Side-chain substitutions in an antibody Fv directed at cryptochrome DASH

The target was the photolyase/cryptochrome alpha/beta domain of Natronomonas pharaonis cryptochrome DASH: DTAVVWFRDDLRVTDNPTLADAVAAAETVIPVYTFDPDRYTESEYGPPKTGGHRAVFRRQAVADLRASLRDRGGDLLVRSGRPATVVPELAQRAGADAVYAQTKPATEERRRAADVASALDDAGIALRQRWTHTL

The starting Fv comprised heavy-chain and light-chain variable domains: VH: QVQLVQSGAEVKKPGASVKVSCKASGYTFTEYSINWMRQAPGQGLEWMGWIKPYSGKSKYADKFQGRVTFTLDTSISTAYMELSRLRSDDTAVYYCARRLNLFGPLGYWGQGTLVTVSS VL: DVVMTQSPLSLPVTLGQPASISCRSSQSLLDPFGNNLLHWYLQKPGQSPQLLIYKASYRLSGVPDRFSGSGSGTDFTLKISRVEAEDVGVYYCMQSAHSPRTFGQGTKLEIK

This is the structural model for those sequences.
């Protein structure tokens, strides 16, 4: 079995229920993070959530996550693109049975997850979500 | 320190079943799958399957589907492999193993359990 | 299943001389990250297998630096720069890129 883990804001290996579920369900786990260009495009023109300093911090957190995964024998696939494009394409190419991701309550994040779920459903792949404490 | 300690050697007649235990220590038992392999005398290694203690999910190699069952006793951190309807060509050393780390290759192996099937 | 083919199957070597073992897979062992999921094990006489090299070229801590791994995709090599008596045993390659995991036939290294 193969599972994809779509990292969102839960950029850690320890105390990560999403990652734990994937590891429990599958022999092969493929962690992925994608930088959504729409989030970064908005940071220069209005009151978006992501600014320049936040973008730098985010890249550092993703790099730290990759190092943590490598320390544990794994790796992290880092992409740039919309999650609804990147995640299903990866899951299909990898022959994944399911994609695992953090549940995020904000309206825009629920929409992103719904778009990913819809694209995965078209490919016959489940999106499984867990609430993860982000502290 | 991670250790996998297996039960002792067994001699069985054709048609019988054998159950090999694998007791884990030195780590949180539910975090890692237990893989089972065997090695017939003078032969190479053959993967039989795995069991995941957290979920109880198992996967069996096609060759053993229907004859092998993996079970657990999480209260004593022990995995079991039961092989039924034994034949003489099931004579082998059976190994349990765990990944080196969360995503790595198999890195911790039990000492092996010789199962001899003879008439 | 992915077939793993080792060469040679028997390898007599003079102490202090180099040894080289080939492993070829029927499918690429590259994962989506560009890692080669090919691993080398040594089974010394009377012992269980022990991991030497993971991901084609990474030496496990405690393994002597005379052991090195190389290769990519479908063709892999394990080298021992100077064989010592303790290196005697059967060497296996194993792939974890595809389900099920599969092993090569083994290469028996002996001192001649």
């Amino acid at each position: 079995d193969t599972a994809v883990v779509w990292f969102r804001d839960d950029l850690r290996v320890t105390d990560n229920p999403t990652l734990a579920d994937a590891v429990a369900a599958a022999e092969t786990v493929i962690p992925v993070y994608t930088f959504d260009p729409d989030r970064y495009t908005e940071s220069e023109y209005g009151p978006p959530k992501t600014g320049g300093h936040r973008a730098v911090f985010r890249r550092q957190a993703v790099a730290d996550l990759r190092a943590s995964l490598r320390d544990r024998g794994g790796d992290l696939l880092v992409r740039s693109g919309r999650p609804a494009t990147v995640v299903p394409e990866l899951a299909q190419r990898a022959g994944a049975d399911a994609v695992y991701a953090q549940t995020k309550p904000a309206t825009e994040e629920r929409r992103r997850a719904a778009d990913v779920a819809s694209a995965l459903d078209d490919a016959g792949i489940a999106l499984r979500q867990r609430w993860t404490h982000t502290l | 320190q991670v250790q996998l300690v297996q039960s002792g050697a067994e001699v069985k007649k054709p048609g019988a079943s054998v159950k090999v235990s694998c007791k884990a220590s030195g780590y949180t038992f539910t975090e890692y799958s237990i893989n089972w392999m065997r090695q017939a005398p003078g032969q190479g290694l053959e993967w039989m399957g795995w069991i995941k203690p957290y979920s109880g999910k198992s996967k069996y190699a096609d060759k053993f589907q229907g004859r092998v069952t993996f079970t657990l006793d999480t209260s004593i951190s022990t995995a079991y492999m039961e092989l039924s309807r034994l034949r003489s060509d099931d004579t082998a050393v059976y190994y349990c193993a765990r990944r080196l780390n969360l995503f790595g290759p198999l890195g911790y192996w039990g000492q092996g359990t010789l199962v001899t099937v003879s008439s | 299943d992915v077939v793993m083919t080792q060469s040679p199957l028997s390898l007599p070597v003079t102490l202090g001389q180099p040894a080289s073992i080939s492993c070829r897979s029927s499918q690429s062992l590259l994962d989506p990250f560009g890692n080669n999921l090919l691993h080398w094990y040594l089974q010394k006489p009377g012992q269980s297998p022990q991991l030497l090299i993971y991901k084609a070229s990474y030496r496990l801590s405690g393994v002597p630096d005379r052991f090195s791994g190389s290769g990519s995709g479908t063709d892999f090599t394990l080298k021992i720069s100077r064989v010592e008596a303790e290196d005697v045993g059967v060497y296996y390659c194993m792939q974890s890129a595809h389900s099920p995991r599969t092993f090569g036939q083994g290469t028996k290294l002996e001192i001649k």

The site included a target helix bearing A20, V23 and A24, the following loop and strand from A26 to P31, and a neighbouring segment from R72 to L77. Initially, CDR-H2 faced target A24 and E27, heavy-chain F103 in CDR-H3 lay among target L19, V23, V29, L69 and R72 to G74, and light-chain F33 in CDR-L1 covered target I30, P31 and D75 to L77. Residues are numbered sequentially along each chain.

All structures were computed and all outcomes inferred from them, with nothing measured.

1. Heavy-chain K52L/Y54R/N101L/G104L lowered predicted affinity relative to the starting design. In CDR-H2, K52 had donated hydrogen bonds to the backbone of target V23 and A26, whereas leucine only rested against A24. Arginine at position 54 gave up the tyrosine's contact with target A24 and merely grazed A20. The two new CDR-H3 leucines met target R72 and G73, apparently without making up for these losses.

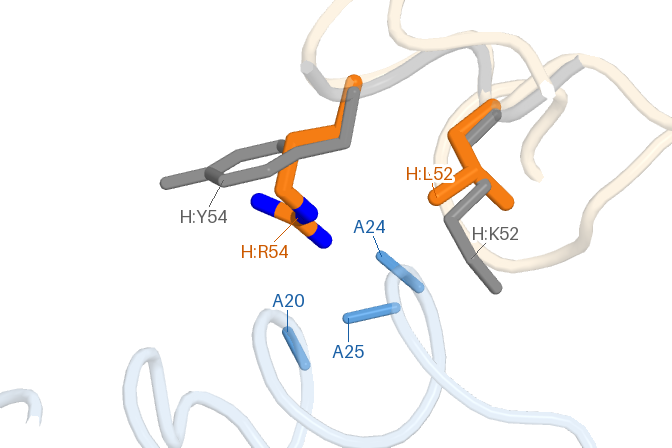
Heavy-chain K52L/Y54R near target A20, A24 and A25, with the old binder laid onto the new pose; old side chains are gray, new ones orange and target residues blue. Each close-up shows one of several predicted models, with close polar atoms joined by dashes; the description keeps to bonds found in a majority of the models.

2. Heavy-chain W50R with light-chain F33H/N35Y was predicted to be tolerated, but brought no gain and was not kept. Arginine replaced the tryptophan's hydrogen bond to target E27 with salt bridges to D1 and E27. Light-chain H33 preserved most of the phenylalanine's packing and hydrogen-bonded to the backbone of target P31 and L77, while Y35 maintained the bond to target D75. Backbone bonds lost by heavy-chain K52 and K57 may have offset the gains.

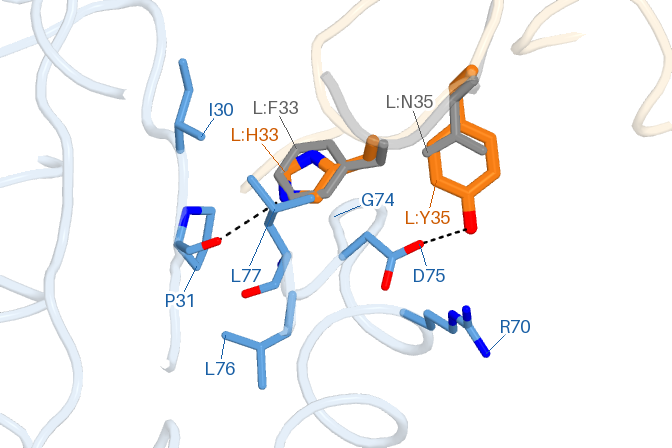
Light-chain F33H/N35Y beside target I30, P31, D75 and L77.

3. Heavy-chain W50L/N101D/G104N with light-chain F33H had a strongly negative predicted effect. The Fv could not be placed reliably, leaving no new contacts to interpret. Leucine could not reproduce the hydrogen bond from W50 to target E27, and the earlier tolerance of F33H cast more suspicion on the heavy-chain changes.

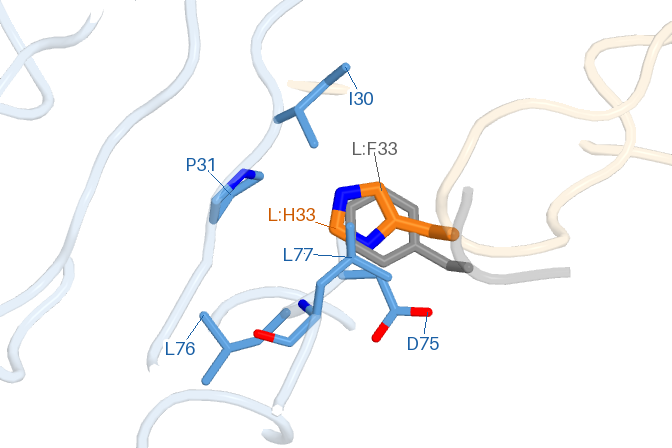
Light-chain F33H with target I30, P31 and D75 to L77.

4. With heavy-chain K52L/Y54R/N101L, the modelled interface deteriorated. L52 and R54 both lay against target A24, and L101 against target R72 and G73, but the backbone hydrogen bonds from heavy-chain K52 and K57 were again missing. This was trial 1 without G104L, so the other three substitutions sufficed for a loss.

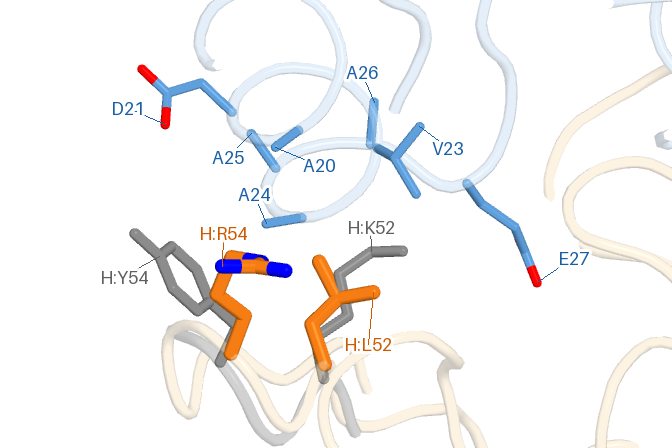
Heavy-chain K52L/Y54R beside target A20 and V23 to E27.

5. Heavy-chain K59D/N101E/F103Y with light-chain F33R was predicted to be severely damaging. No dependable binding geometry emerged. Both phenylalanines had occupied largely nonpolar surfaces, where a hydroxyl or a charged group could be costly to bury, although the two new acids may also have contributed.

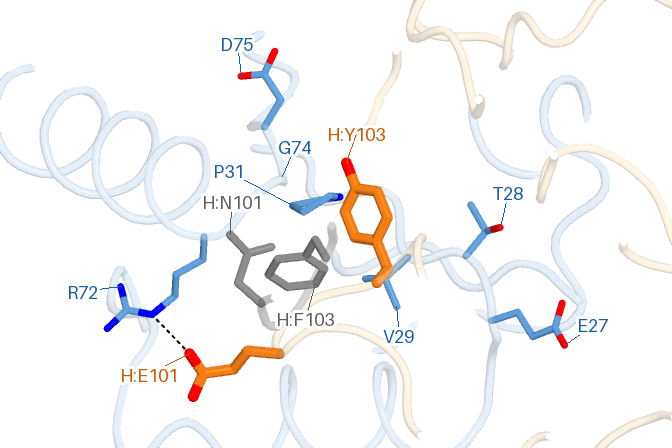
Heavy-chain F103Y/N101E with target V29, R72 and G74.

6. Predicted affinity was lower after heavy-chain K57N/N101Q/F103S/G104S. Serine at position 103 offered a hydrogen bond to the backbone of target G73 in place of the ring's broad hydrophobic contact, and N57 lost the lysine's salt bridge to target D1. The Fv shifted, and a new hydrogen bond from Q101 to target R72 seemed insufficient compensation.

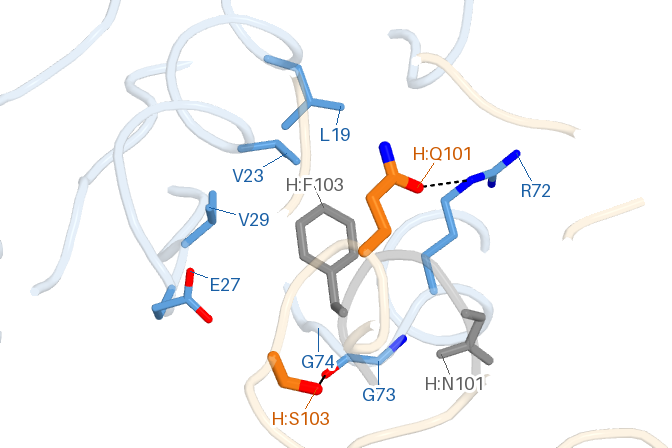
Heavy-chain F103S/N101Q among target L19, V23, V29, R72 and G73.

7. Heavy-chain F103K with light-chain N35F/K55S/R101Y gave much lower predicted affinity. The complex was too uncertain to inspect. Besides putting a charge at a hydrophobic position, the set removed light-chain groups that had bonded to target D75, the G73 and G74 backbone, and E27, respectively. Any of these changes could have mattered.

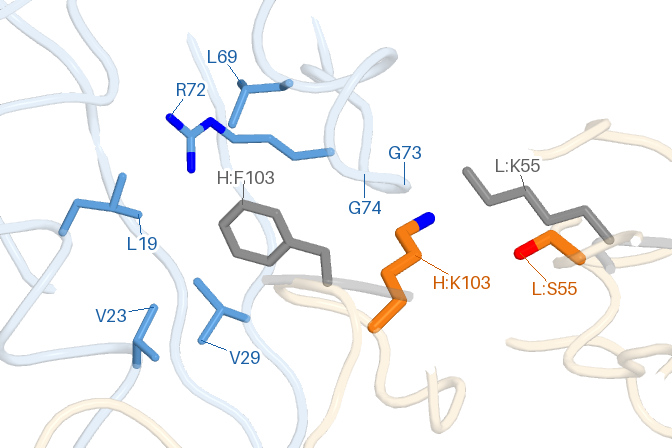
Heavy-chain F103K and light-chain K55S with target V23, V29, G73 and G74.

8. The predicted effect of heavy-chain K57Y/F103M/G104T with light-chain R101P was strongly negative. Again, no reliable placement was found. Methionine retained hydrophobicity but lacked the flat ring, while tyrosine and proline could not sustain the former salt bridges to target D1 and E27.

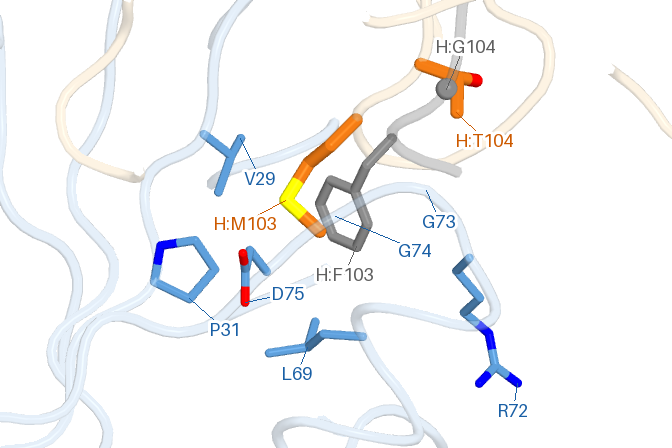
Heavy-chain F103M/G104T with target V29, L69 and R72 to D75.

9. Heavy-chain K52L/Y54K with light-chain D31N was predicted to be damaging. L52 exchanged backbone hydrogen bonds for nonpolar contact with target A26, and K54 only brushed target A24, where tyrosine had rested. Light-chain position 31 had no persistent contact before or after, which pointed to the CDR-H2 pair as the likelier cause.

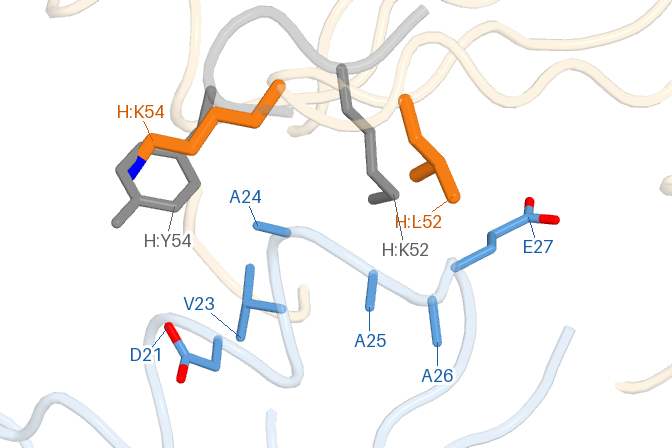
Heavy-chain K52L/Y54K near target V23 to E27.

10. Heavy-chain N101D/F103D with light-chain P32M had a negative predicted effect. D101 formed a salt bridge with target R72, and light-chain M32 reached target L77, R93 and A94, well beyond the proline's marginal contacts. However, D103 made only glancing contacts and the Fv moved. Losing the aromatic ring probably outweighed both additions.

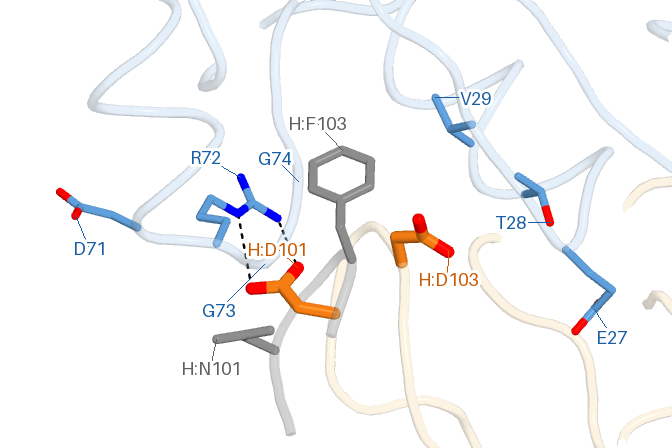
Heavy-chain F103D/N101D near target E27, V29, R72 and G73.

11. Under heavy-chain W50R with light-chain P32Y/F33E, the modelled interface deteriorated sharply. No trustworthy arrangement of the complex remained. Since W50R had been tolerated in trial 2, plausible causes were the bulky tyrosine or the glutamate, introduced where F33 had faced nonpolar target residues and the acidic D75.

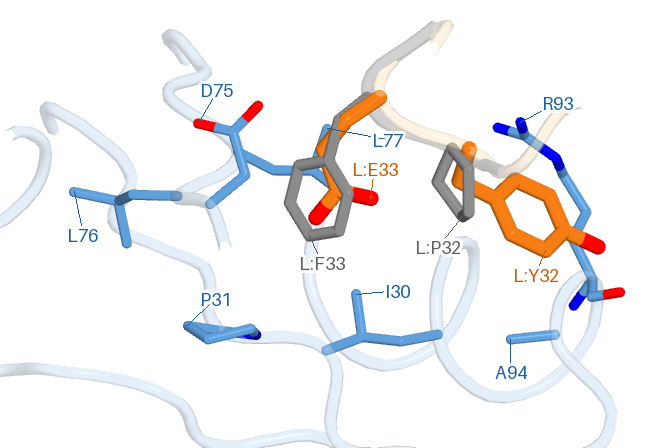
Light-chain F33E/P32Y with target I30, D75, L77 and R93.

12. Heavy-chain K52L/N101R with light-chain P32L left predicted affinity about the same. In a shifted pose, L52 lacked the lysine's hydrogen bonds, but heavy-chain R101 bonded to the backbone of target D71 while staying against R72. Light-chain L32 extended to target L77, R93 and A94, possibly helping to balance the loss.

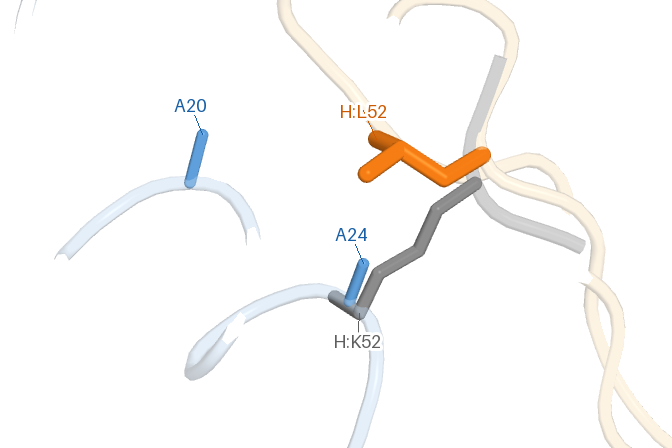
Heavy-chain K52L near target A20 and A24, with the old binder laid onto the new pose.

13. Heavy-chain K52L with light-chain P32L/S96D was predicted to be neutral. L52 lay against target A25 and A26, light-chain L32 again met target L77, R93 and A94, and light-chain D96 made no lasting contact. Both tolerated K52L sets included P32L and retained heavy-chain Y54, so either feature could have helped. The starting Fv remained the best design so far.

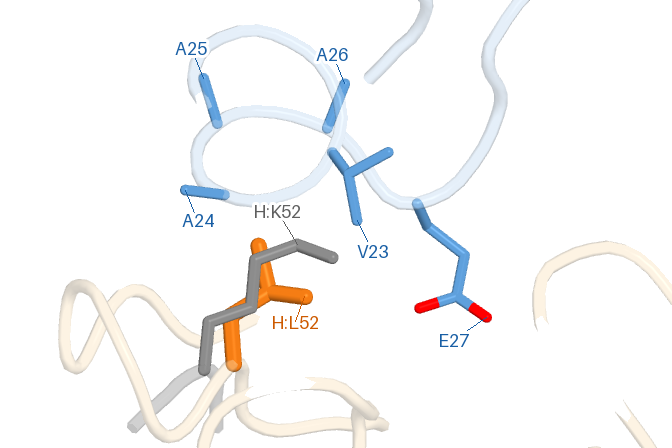
Heavy-chain K52L beside target V23 to E27.

14. Heavy-chain N35R/K52Y/S55I/N101L gave higher predicted affinity and became the best design so far. The Fv shifted, and R35 in CDR-H1 bonded to the backbone of target V23 and A24, which asparagine had not reached. Y52 and I55 traded backbone hydrogen bonds for packing against target A20, with Y52 also covering A24, while L101 met target R72 and G73. Large side chains plausibly suited this alanine-rich helix face, whose small methyl groups allow close approach, but no substitution was tested alone.

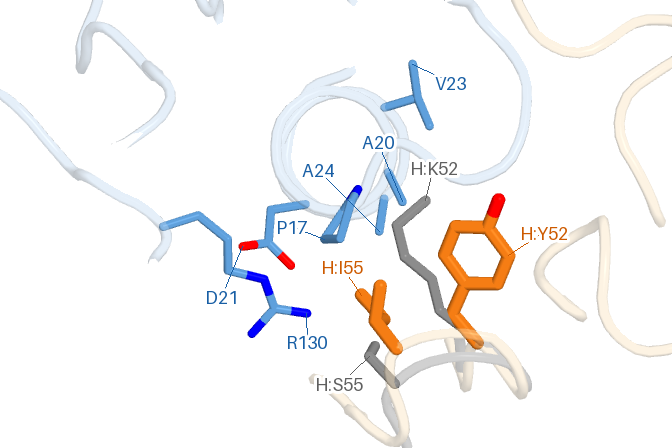
Heavy-chain K52Y/S55I near target P17, A20, V23 and A24, with the old binder laid onto the new pose.

15. Adding heavy-chain P53A and light-chain P32L/L60A had a slightly positive predicted effect, and all three were carried forward. Light-chain P32 had rested against target I30, whereas the longer leucine reached L77, R93 and A94. Neither alanine engaged the target, so the added packing was the simplest explanation, though indirect effects remained possible.

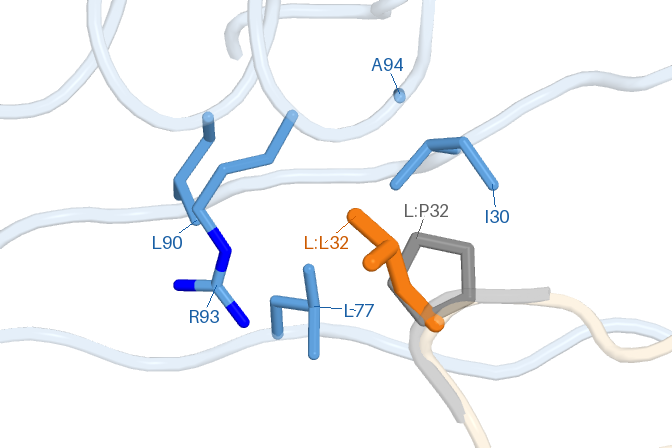
Light-chain P32L among target I30, L77, L90, R93 and A94.

16. Heavy-chain Y54K/S58P with light-chain D31N/S96D was predicted to be advantageous over the trial 15 design and was retained. Y54 had by then been contacting target D15, N16, P17 and A20, whereas lysine only skimmed A20. Light-chain D96 lost a hydrogen bond to target T28, and the other two positions had no stable contact. Elsewhere, heavy-chain W50 gained packing against target A26 and E27, and Y52 against target V23, while several polar contacts disappeared. These exchanges did not clearly explain the improvement.

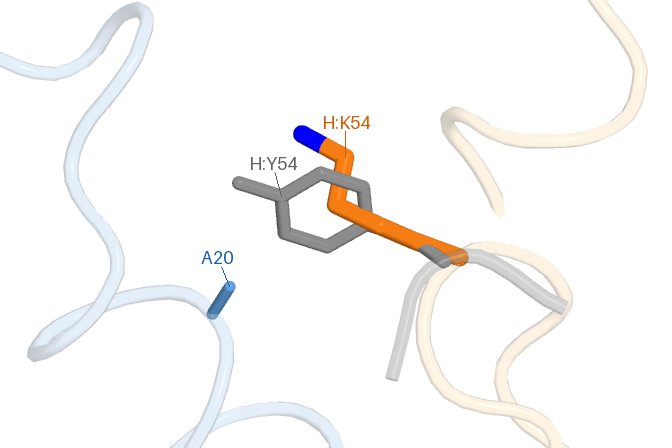
Heavy-chain Y54K near target A20, with the old binder laid onto the new pose.

17. Heavy-chain R35N/Y52L/I55S/G104L gave much lower predicted affinity than the best design so far and was discarded. Y52 and I55 had together covered target A20, V23 and A24. The Fv now shifted, L52 moved to target A25 and A26, and S55 lost steady contact. Position 35 only grazed target E27 in either form, and L104 pressed against target G73. Uncovering the helix probably contributed, though its effect could not be separated from the other changes.

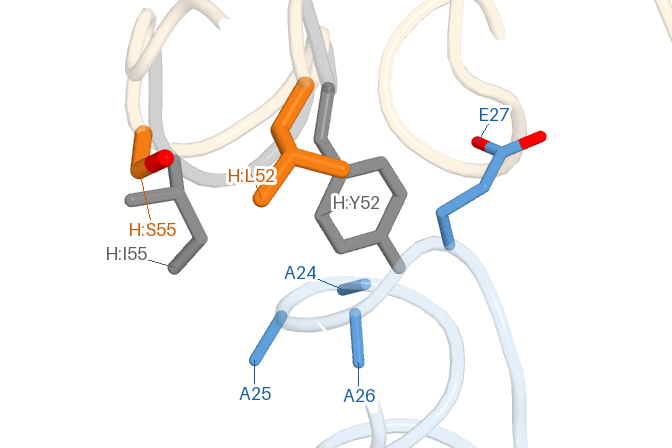
Heavy-chain Y52L/I55S near target A24 to E27, with the old binder laid onto the new pose.

The best design overall came from trial 16, with a confidently modelled interface and much higher predicted affinity than the start. It carried heavy-chain N35R/K52Y/P53A/Y54K/S55I/S58P/N101L and light-chain D31N/P32L/L60A/S96D.

Its sequence was: VH: QVQLVQSGAEVKKPGASVKVSCKASGYTFTEYSIRWMRQAPGQGLEWMGWIYAKIGKPKYADKFQGRVTFTLDTSISTAYMELSRLRSDDTAVYYCARRLLLFGPLGYWGQGTLVTVSS VL: DVVMTQSPLSLPVTLGQPASISCRSSQSLLNLFGNNLLHWYLQKPGQSPQLLIYKASYRASGVPDRFSGSGSGTDFTLKISRVEAEDVGVYYCMQDAHSPRTFGQGTKLEIK

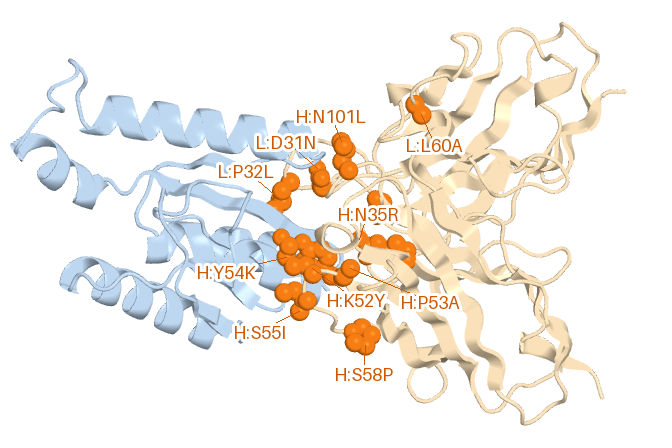
The whole final complex, with the target pale blue, the binder pale orange and side chains that differ from the start as orange spheres.

Against this target, the predictions favored broad nonpolar coverage. Heavy-chain Y52 and I55 supplied an aromatic and a branched side chain over target A20 and A24. Heavy-chain F103 lay against target V23, V29, G73 and G74, with L101 and L102 along target R72. Light-chain F33 covered target I30, P31 and D75 to L77, where a histidine ring was also tolerated in one set, and light-chain L32 extended the interface to target R93 and A94. The main polar partner, target E27, was met by a salt bridge from light-chain R101 and hydrogen bonds from heavy-chain W47 and R99.

The predictions disfavored every set that replaced heavy-chain F103 or G104, put an acid at heavy-chain position 101, removed light-chain R101, or placed arginine or glutamate at light-chain position 33. Leucine at heavy-chain position 52 never accompanied a gain, while heavy-chain Y54K appeared in both a loss and a gain. Because substitutions always came in groups, these preferences are inferences. Together they favored keeping both phenylalanines, giving target E27 a positive partner, and adding hydrophobic contact over the alanine-rich helix and beside target L77.